The target was an ArsR family transcriptional regulator from Candidatus Lokiarchaeota.

Target sequence: MAKLKKWNSIPVENEIISILVKNRGEMLTSDLLRQLSNKYQDFTRTDLDQALFKLEVRSFIFVVSIKKDVSKVEINPRGNFSHQIMAEIRKFTH

Starting nanobody, numbered sequentially along the chain: QVQLQESGGGLVQAGGSLRLSCAASGNVSSITYIGWYRQAPGKEREFVAAILNDGEIIYADSVKGRFTISRDNAKNTVYLQMNSLKPEDTAVYYCASNLGEYWGQGTQVTVSS

Predicted starting complex, target first:
């Protein structure tokens, strides 16, 4: 695997949406953190929580607590996504 | 584990101001952001404002221009200055962190017309 990239040079919110789409619209925060930490240098739980918060307040995702420190992140199929992202979302919401 | 405690609520006439405080204690280094939410009777809880660890500030559209969030890191306290209050701002105001893992007990704000 190539060396990790610095996460602060990328649009992390878009990366999270891409990951969710590839995983049928949902993922645990523990799995998201692991995947992003493996891919990007210096990516932390704080970085994840802040990015998920931004997506949630803009209604792109739902965050539902599963247990202490672990939540399920779900794509909101009614979010104002691009046409390409909406097409991908429809593949697993019907 | 983290404890959050709100204060500063009360009764105020429309057009008035209040300042809420959210004091954090316990393992404060584990806090990933502080946000304010409110819930009026019979309504769903709604987002009001947040301040992220890097200092980025986000406001709900309904409070933009009227409310100001700020932070005093030495006191582990986040403030919500609420100006130009309206009766529709009446609610219990909560501070919360870590995607809803930690919540305060709430402080009542009542705005009379």
């Amino acid at each position: 695997m190539a060396k990790l990239k610095k996460w602060n040079s990328i649009p992390v919110e878009n990366e999270i949406i891409s990951i969710l789409v590839k995983n049928r619209g949902e993922m645990l925060t523990s799995d998201l953190l692991r995947q992003l930490s493996n891919k990007y240098q210096d990516f932390t739980r704080t970085d994840l929580d802040q990015a998920l918060f931004k997506l949630e307040v803009r209604s792109f995702i739902f965050v539902v607590s599963i247990k202490k420190d672990v939540s399920k992140v779900e794509i909101n199929p009614r979010g104002n996504f691009s046409h390409q992202i909406m097409a991908e979302i429809r593949k697993f919401t019907h | 584990q983290v404890q959050l405690q709100e204060s500063g609520g009360g009764l105020v006439q429309a057009g008035g101001s209040l300042r809420l405080s959210c004091a954090a204690s316990g393992n404060v280094s584990s806090i990933t952001y502080i946000g304010w939410y409110r819930q009026a009777p019979g309504k769903e809880r709604e987002f009001v404002a947040a301040i992220l660890n890097d200092g980025e500030i986000i406001y709900a559209d309904s409070v933009k221009g009227r409310f100001t969030i700020s932070r005093d890191n030495a006191k582990n306290t986040v403030y919500l200055q609420m100006n130009s209050l309206k009766p529709e701002d009446t609610a219990v105001y909560y501070c919360a962190s870590n995607l809803g893992e930690y919540w305060g007990q709430g402080t009542q704000v009542t705005v009379s017309s």

All structures and binding outcomes here were computed rather than measured.

## Design 1: position 50

Predicted binding improved after replacing A with G at position 50, in the binder's CDR2. The alanine had rested against target F53, whereas glycine only grazed it, and binder L99 lost its contact with the same ring. These losses do not explain the gain. This design became the parent sequence, the best so far and the base for further replacements.

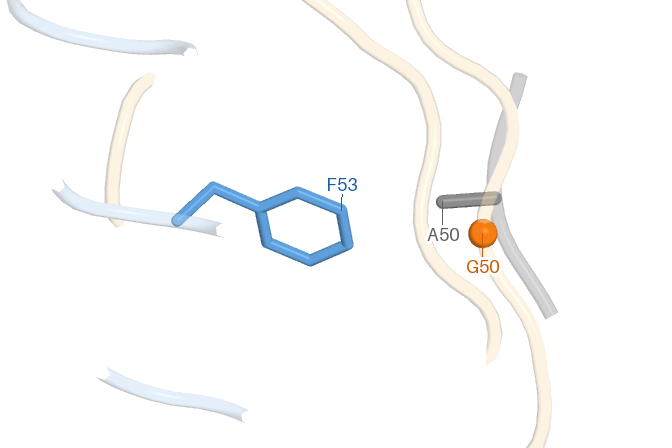
A to G at position 50 beside target F53, with the old side chain in gray, the new one in orange and target residues in blue. Throughout, dashed lines are the polar contacts of just the one model drawn; the text counts only contacts that most of the models share.

## Design 2: position 52

Incorporating L to F at position 52 was predicted to reduce affinity sharply. This CDR2 leucine had nestled against target Q50, F53 and K54, but with phenylalanine the binder could not be placed reliably. A larger, rigid ring may not fit where the branched leucine did. The parent sequence kept its leucine.

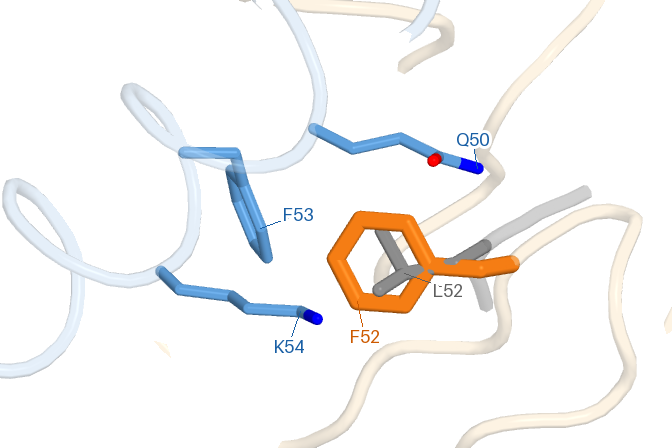
L to F at position 52, with target Q50, F53 and K54.

## Design 3: position 98

With N to G at position 98, in CDR3, the modelled interface was far worse than that of the parent sequence. The asparagine had only brushed target D49, and glycine made no lasting contact. Binder L99 regained target F53, but binder T32 lost its hydrogen bond to D49. N98, which stayed, may support the loop's shape more than it grips the target.

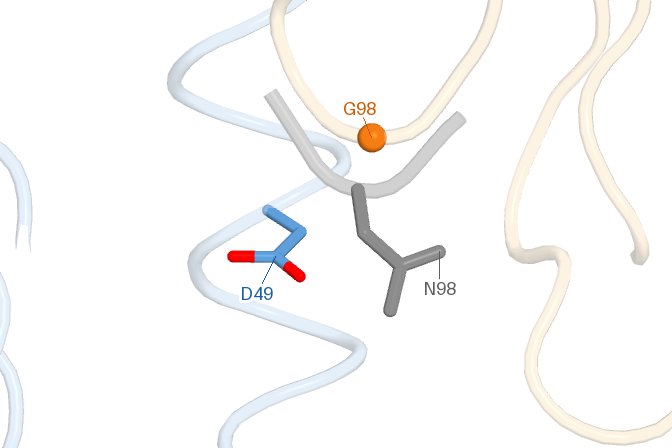
N to G at position 98, with target D49.

## Design 4: position 32

Checked in silico, T to K at position 32 looked like a major downgrade and was dropped. This CDR1 threonine had sat against target T46 and D49, hydrogen bonding to the latter. Lysine left no dependable binding arrangement. Its charge complements an aspartate, but its length probably did not suit such close quarters.

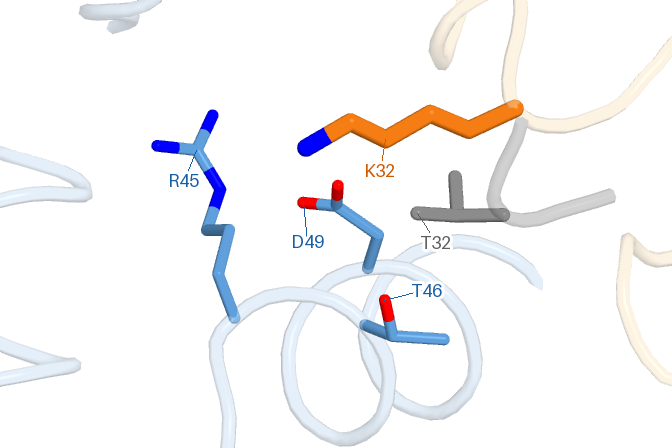
T to K at position 32, with target R45, T46 and D49.

## Design 5: position 101

On this prediction, E to R at position 101 made binding stronger. The CDR3 glutamate had held its negative charge near target D69. Arginine formed a salt bridge there instead and leaned on target K68, despite their shared positive charge. Elsewhere, binder I58 lost contact with target F53. Relief of the repulsion between the two acids plausibly drove the gain, and R101 joined G50 in the parent sequence.

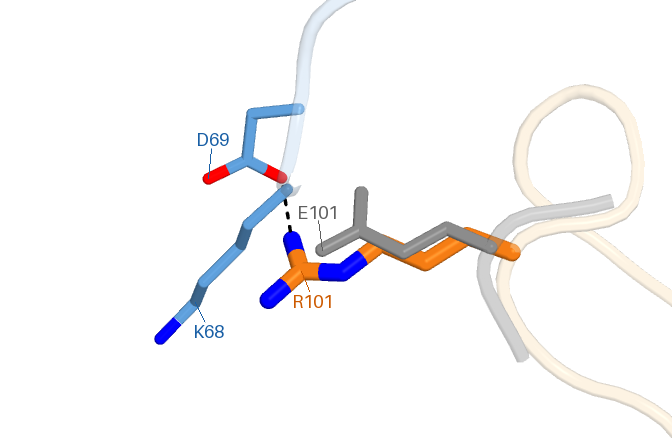
E to R at position 101, with target K68 and D69.

## Design 6: position 52

Predicted binding deteriorated badly when L to F at position 52 was tried on the updated parent sequence. Leucine's contacts with target Q50, F53 and K54 again gave way to an uncertain placement of the binder. The arginine in CDR3 did not rescue this replacement, and it was discarded.

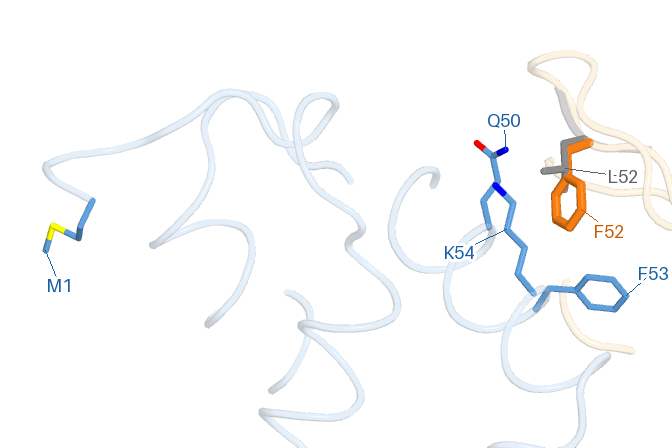
L to F at position 52, with target M1, Q50, F53 and K54.

## Design 7: position 98

Incorporating N to G at position 98, now alongside R101, was predicted to reduce affinity greatly. Both residues only skimmed target D49, but other contacts shifted. Binder T32 left D49 and formed hydrogen bonds with target T46 and Q50, while binder N53 lost its backbone hydrogen bond to Q50. Both glycine designs thus broke the bond between T32 and D49, suggesting an indirect role for N98, which was retained.

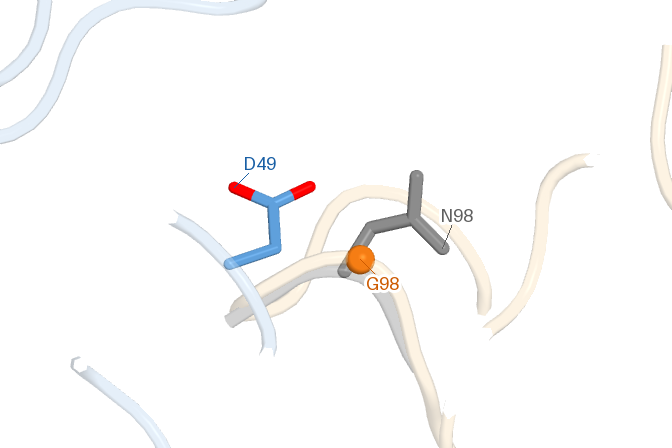
N to G at position 98, shown near target D49.

## Design 8: position 33

The modelled interface for Y to F at position 33 fell far below that of the parent sequence. This CDR1 tyrosine had lain against target F53, and phenylalanine gave no well-defined complex. Only a hydroxyl group was removed, and the tyrosine's contacts do not reveal why it mattered so much. Y33 stayed.

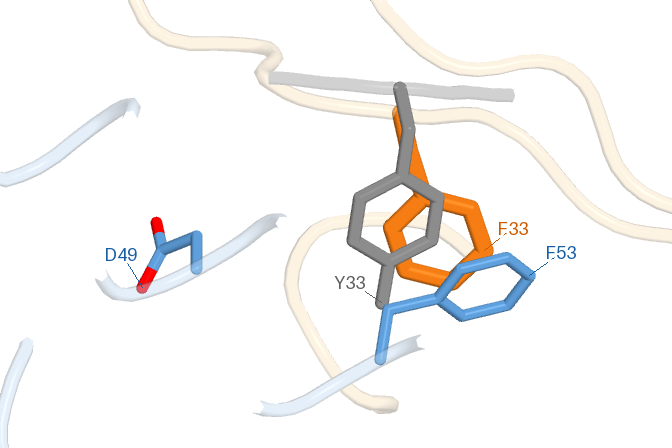
Y to F at position 33, with target D49 and F53.

## Design 9: position 99

In silico, L to G at position 99 looked like a severe downgrade. The CDR3 leucine had fitted against target D49, L52 and V63, and without it the binder found no convincing position. Removing the side chain presumably left a partly hydrophobic patch uncovered. The leucine was kept.

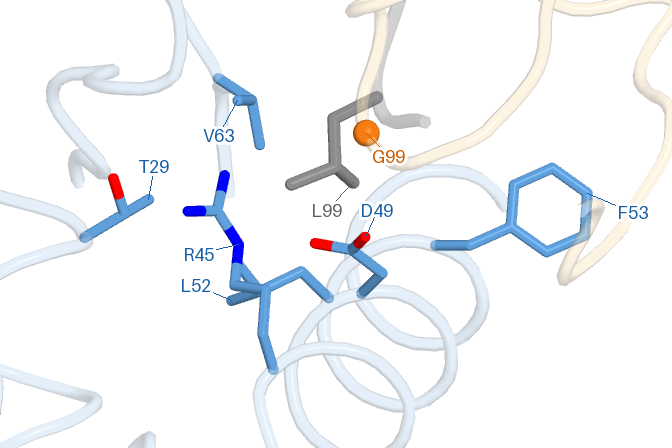
L to G at position 99, with target residues including D49, L52, F53 and V63.

## Design 10: position 52

By this prediction, L to D at position 52 made binding much weaker, and it was set aside. Leucine had covered target Q50, F53 and K54, while aspartate produced no reliable complex. Any attraction to K54 was probably outweighed by the cost of putting a charge beside F53. Together with the phenylalanine results, this suggested that both shape and hydrophobicity mattered here.

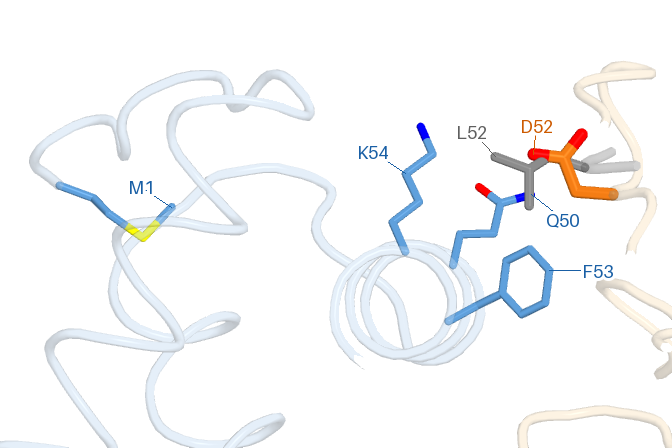
L to D at position 52, with target M1, Q50, F53 and K54.

## Design 11: position 58

Computed binding deteriorated steeply after I to T at position 58, in CDR2. Isoleucine had pressed against target K54, but with threonine the binder's placement was uncertain. The smaller, more polar side chain may have been a poor partner for the lysine's hydrocarbon stem. The parent sequence was unchanged.

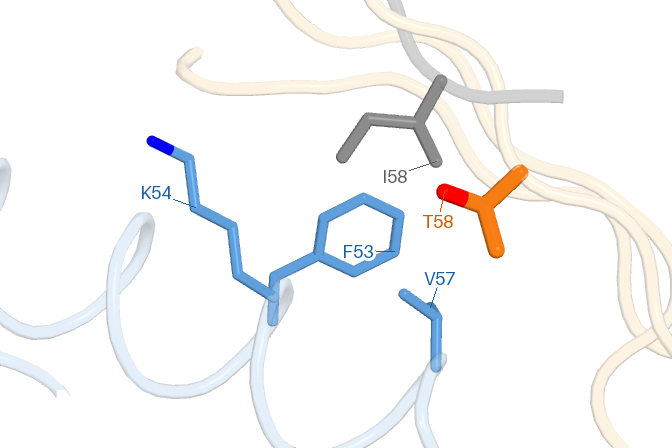
I to T at position 58, with target F53, K54 and V57.

## Design 12: position 32

Incorporating T to K at position 32, this time with R101 present, was expected to cut affinity heavily. Threonine had touched target T46 and hydrogen bonded to D49, and lysine once more yielded no trustworthy arrangement. The repeat supported the idea that a compact polar residue suited this spot, and T32 remained.

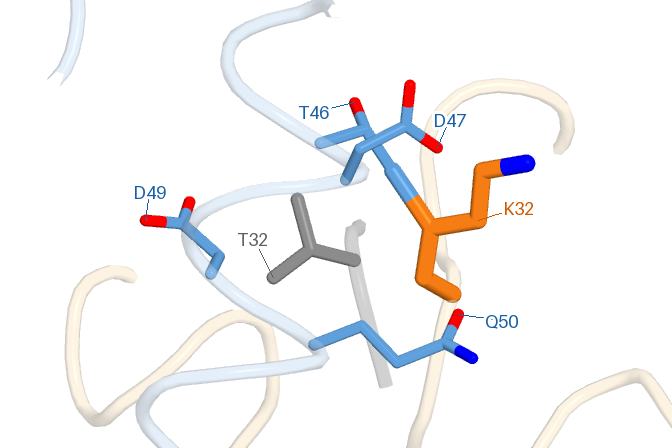
T to K at position 32, with target T46, D47, D49 and Q50.

## Design 13: position 58

With I to Y at position 58, the predicted interface was worse than that of the parent sequence. Tyrosine kept isoleucine's contact with target K54 and also reached F53 and V57. However, the backbone hydrogen bond to target Q50 passed from binder N53 to binder T32. The bulky ring may have nudged the binder out of its preferred seat, despite touching more of the target. Isoleucine stayed.

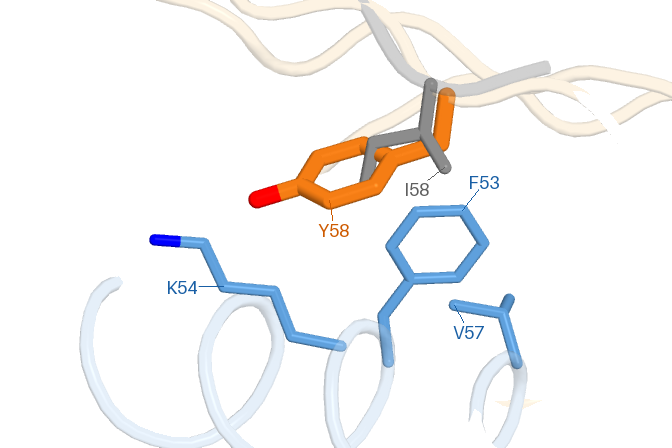
I to Y at position 58, with target F53, K54 and V57.

## Design 14: position 33

Checked computationally, Y to W at position 33 looked like a large downgrade and was not kept. Tyrosine had met target F53, whereas tryptophan left the complex poorly defined. With both a smaller and a larger aromatic residue faring badly, this position seemed to depend on tyrosine's particular size and hydroxyl group.

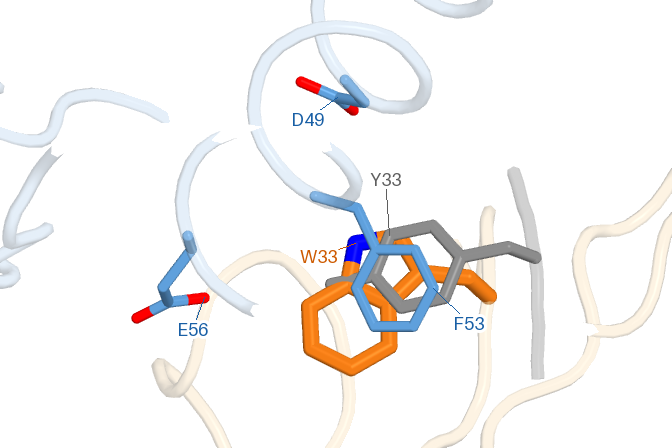
Y to W at position 33, with target D49, F53 and E56.

## Design 15: position 54

On this prediction, D to K at position 54 left binding about the same. The CDR2 aspartate had no consistent target contact, and lysine only grazed target W7 and Q50. A position on the rim of the interface could plausibly absorb even a charge reversal. The parent sequence kept D54.

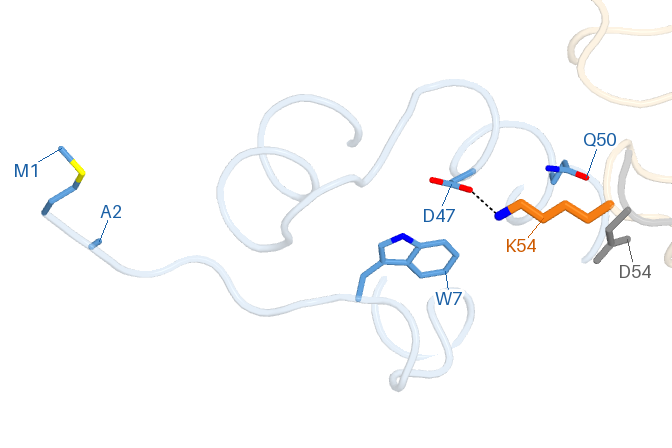
D to K at position 54, with target residues including W7, D47 and Q50.

## Design 16: position 53

Predicted binding deteriorated after N to D at position 53, in CDR2. The asparagine's backbone had hydrogen bonded to target Q50. Aspartate hardly reached Q50, which bonded to the backbone of binder T32 instead. Since the two side chains are similar in size, the new charge may have shifted the loop. N53 was retained.

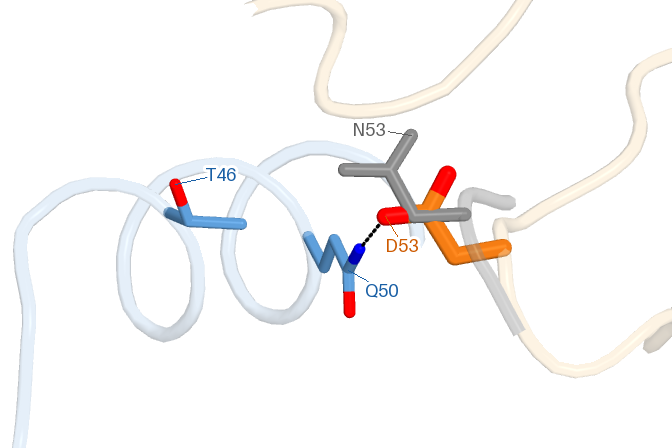
N to D at position 53, with target T46 and Q50.

## Design 17: position 101

Incorporating R to Q at position 101 was predicted to leave affinity roughly unchanged. Glutamine still lay against target K68, without the charge repulsion, and traded the salt bridge to target D69 for a hydrogen bond to its backbone. This suggested that the earlier gain owed more to removing glutamate than to forming a salt bridge. R101 stayed in the parent sequence.

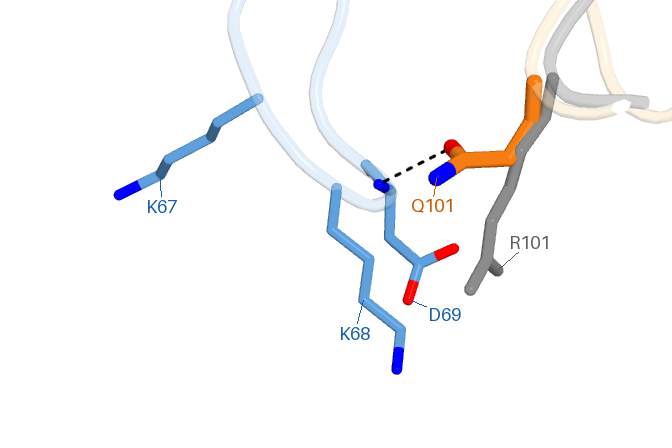
R to Q at position 101, with target K67, K68 and D69.

## Design 18: position 100

The modelled interface for G to H at position 100 was better than that of the parent sequence. Glycine had offered no stable contact from this CDR3 position, while histidine settled against target E56 and hydrogen bonded to it. Binder R101 also lost its contact with the like-charged target K68. Giving the target's glutamate a polar partner probably helped, and H100 was carried forward.

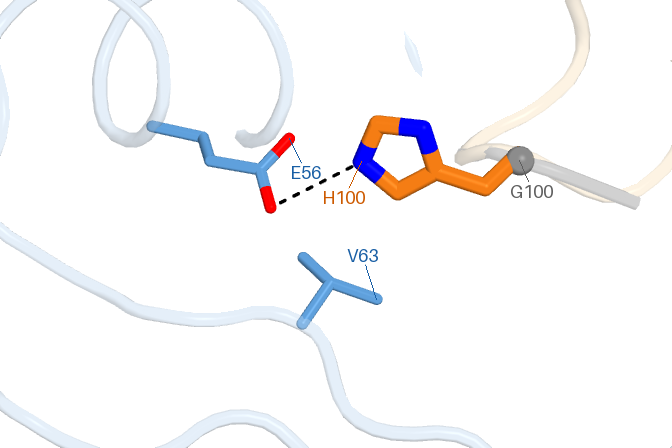
G to H at position 100, with target E56 and V63.

## Design 19: position 99

In silico, L to H at position 99 looked like a major downgrade and was discarded. Histidine kept leucine's contacts with target D49, L52 and V63, added F53, and hydrogen bonded to the backbone of D49. Elsewhere, binder T32 lost its hydrogen bond to D49 and took over the backbone bond to target Q50 from binder N53, while binder H100 no longer sat snugly on target E56. A polar ring on this partly hydrophobic patch seemed to unsettle the surrounding interface.

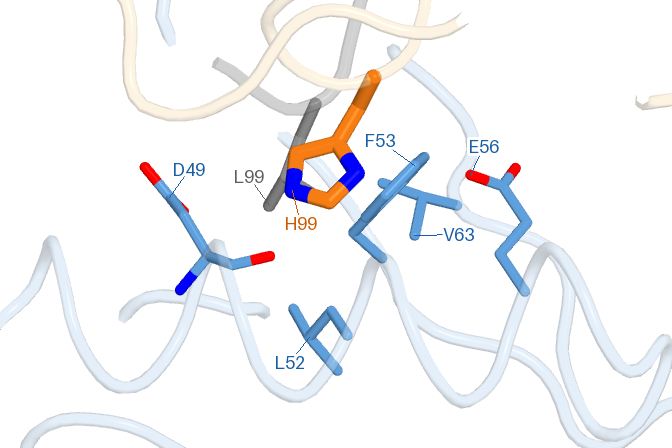
L to H at position 99, with target D49, L52, F53, E56 and V63.

## The final design

The best design overall was design 18, which combined A to G at position 50, G to H at position 100 and E to R at position 101. Its predicted binding was far better than that of the starting nanobody, and its interface was modelled with confidence.

Final sequence: QVQLQESGGGLVQAGGSLRLSCAASGNVSSITYIGWYRQAPGKEREFVAGILNDGEIIYADSVKGRFTISRDNAKNTVYLQMNSLKPEDTAVYYCASNLHRYWGQGTQVTVSS

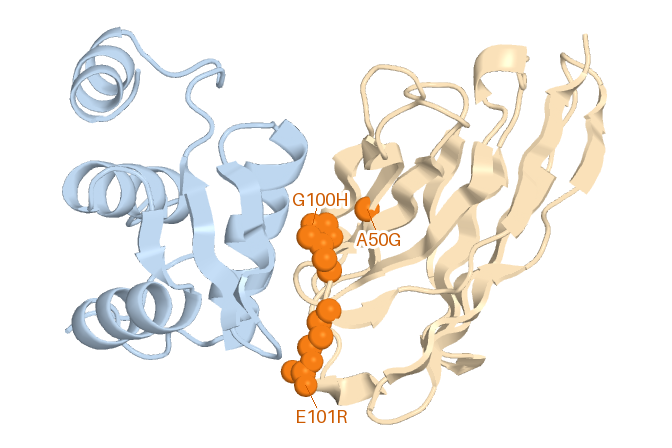
The whole final complex, with the target in pale blue, the binder in pale orange and the side chains that differ from the start as orange spheres.

## What this target wants from a binder

The predictions favored closely fitted hydrophobic side chains against the target's helical surface. Binder Y33, F47 and L52 surrounded target F53, binder I58 lay on target K54 and V57, and binder L99 covered target D49, L52 and V63. Tyrosine at 33, leucine at 52 and 99, and isoleucine at 58 beat every alternative tried. Glycine was preferred to alanine at 50, for reasons the contacts left unclear.

Around that core, the predictions favored well-matched polar partners: a compact threonine at 32 for target D49, asparagine at 53 with its backbone bonded to target Q50, histidine at 100 for target E56, and arginine or glutamine at 101 for target D69. The binder's own E56 formed a salt bridge with target K54, though like F47 it was never varied.

The predictions argued against acidic residues at 52, 53 or 101, lysine at 32, glycine at 98 or 99, bulky rings at 52 or 58, and polar replacements at 58 or 99. Extra contacts alone did not ensure better predicted binding, and the favored design added its new ones while preserving the hydrogen bonds from binder T32 to target D49 and from binder N53 to target Q50.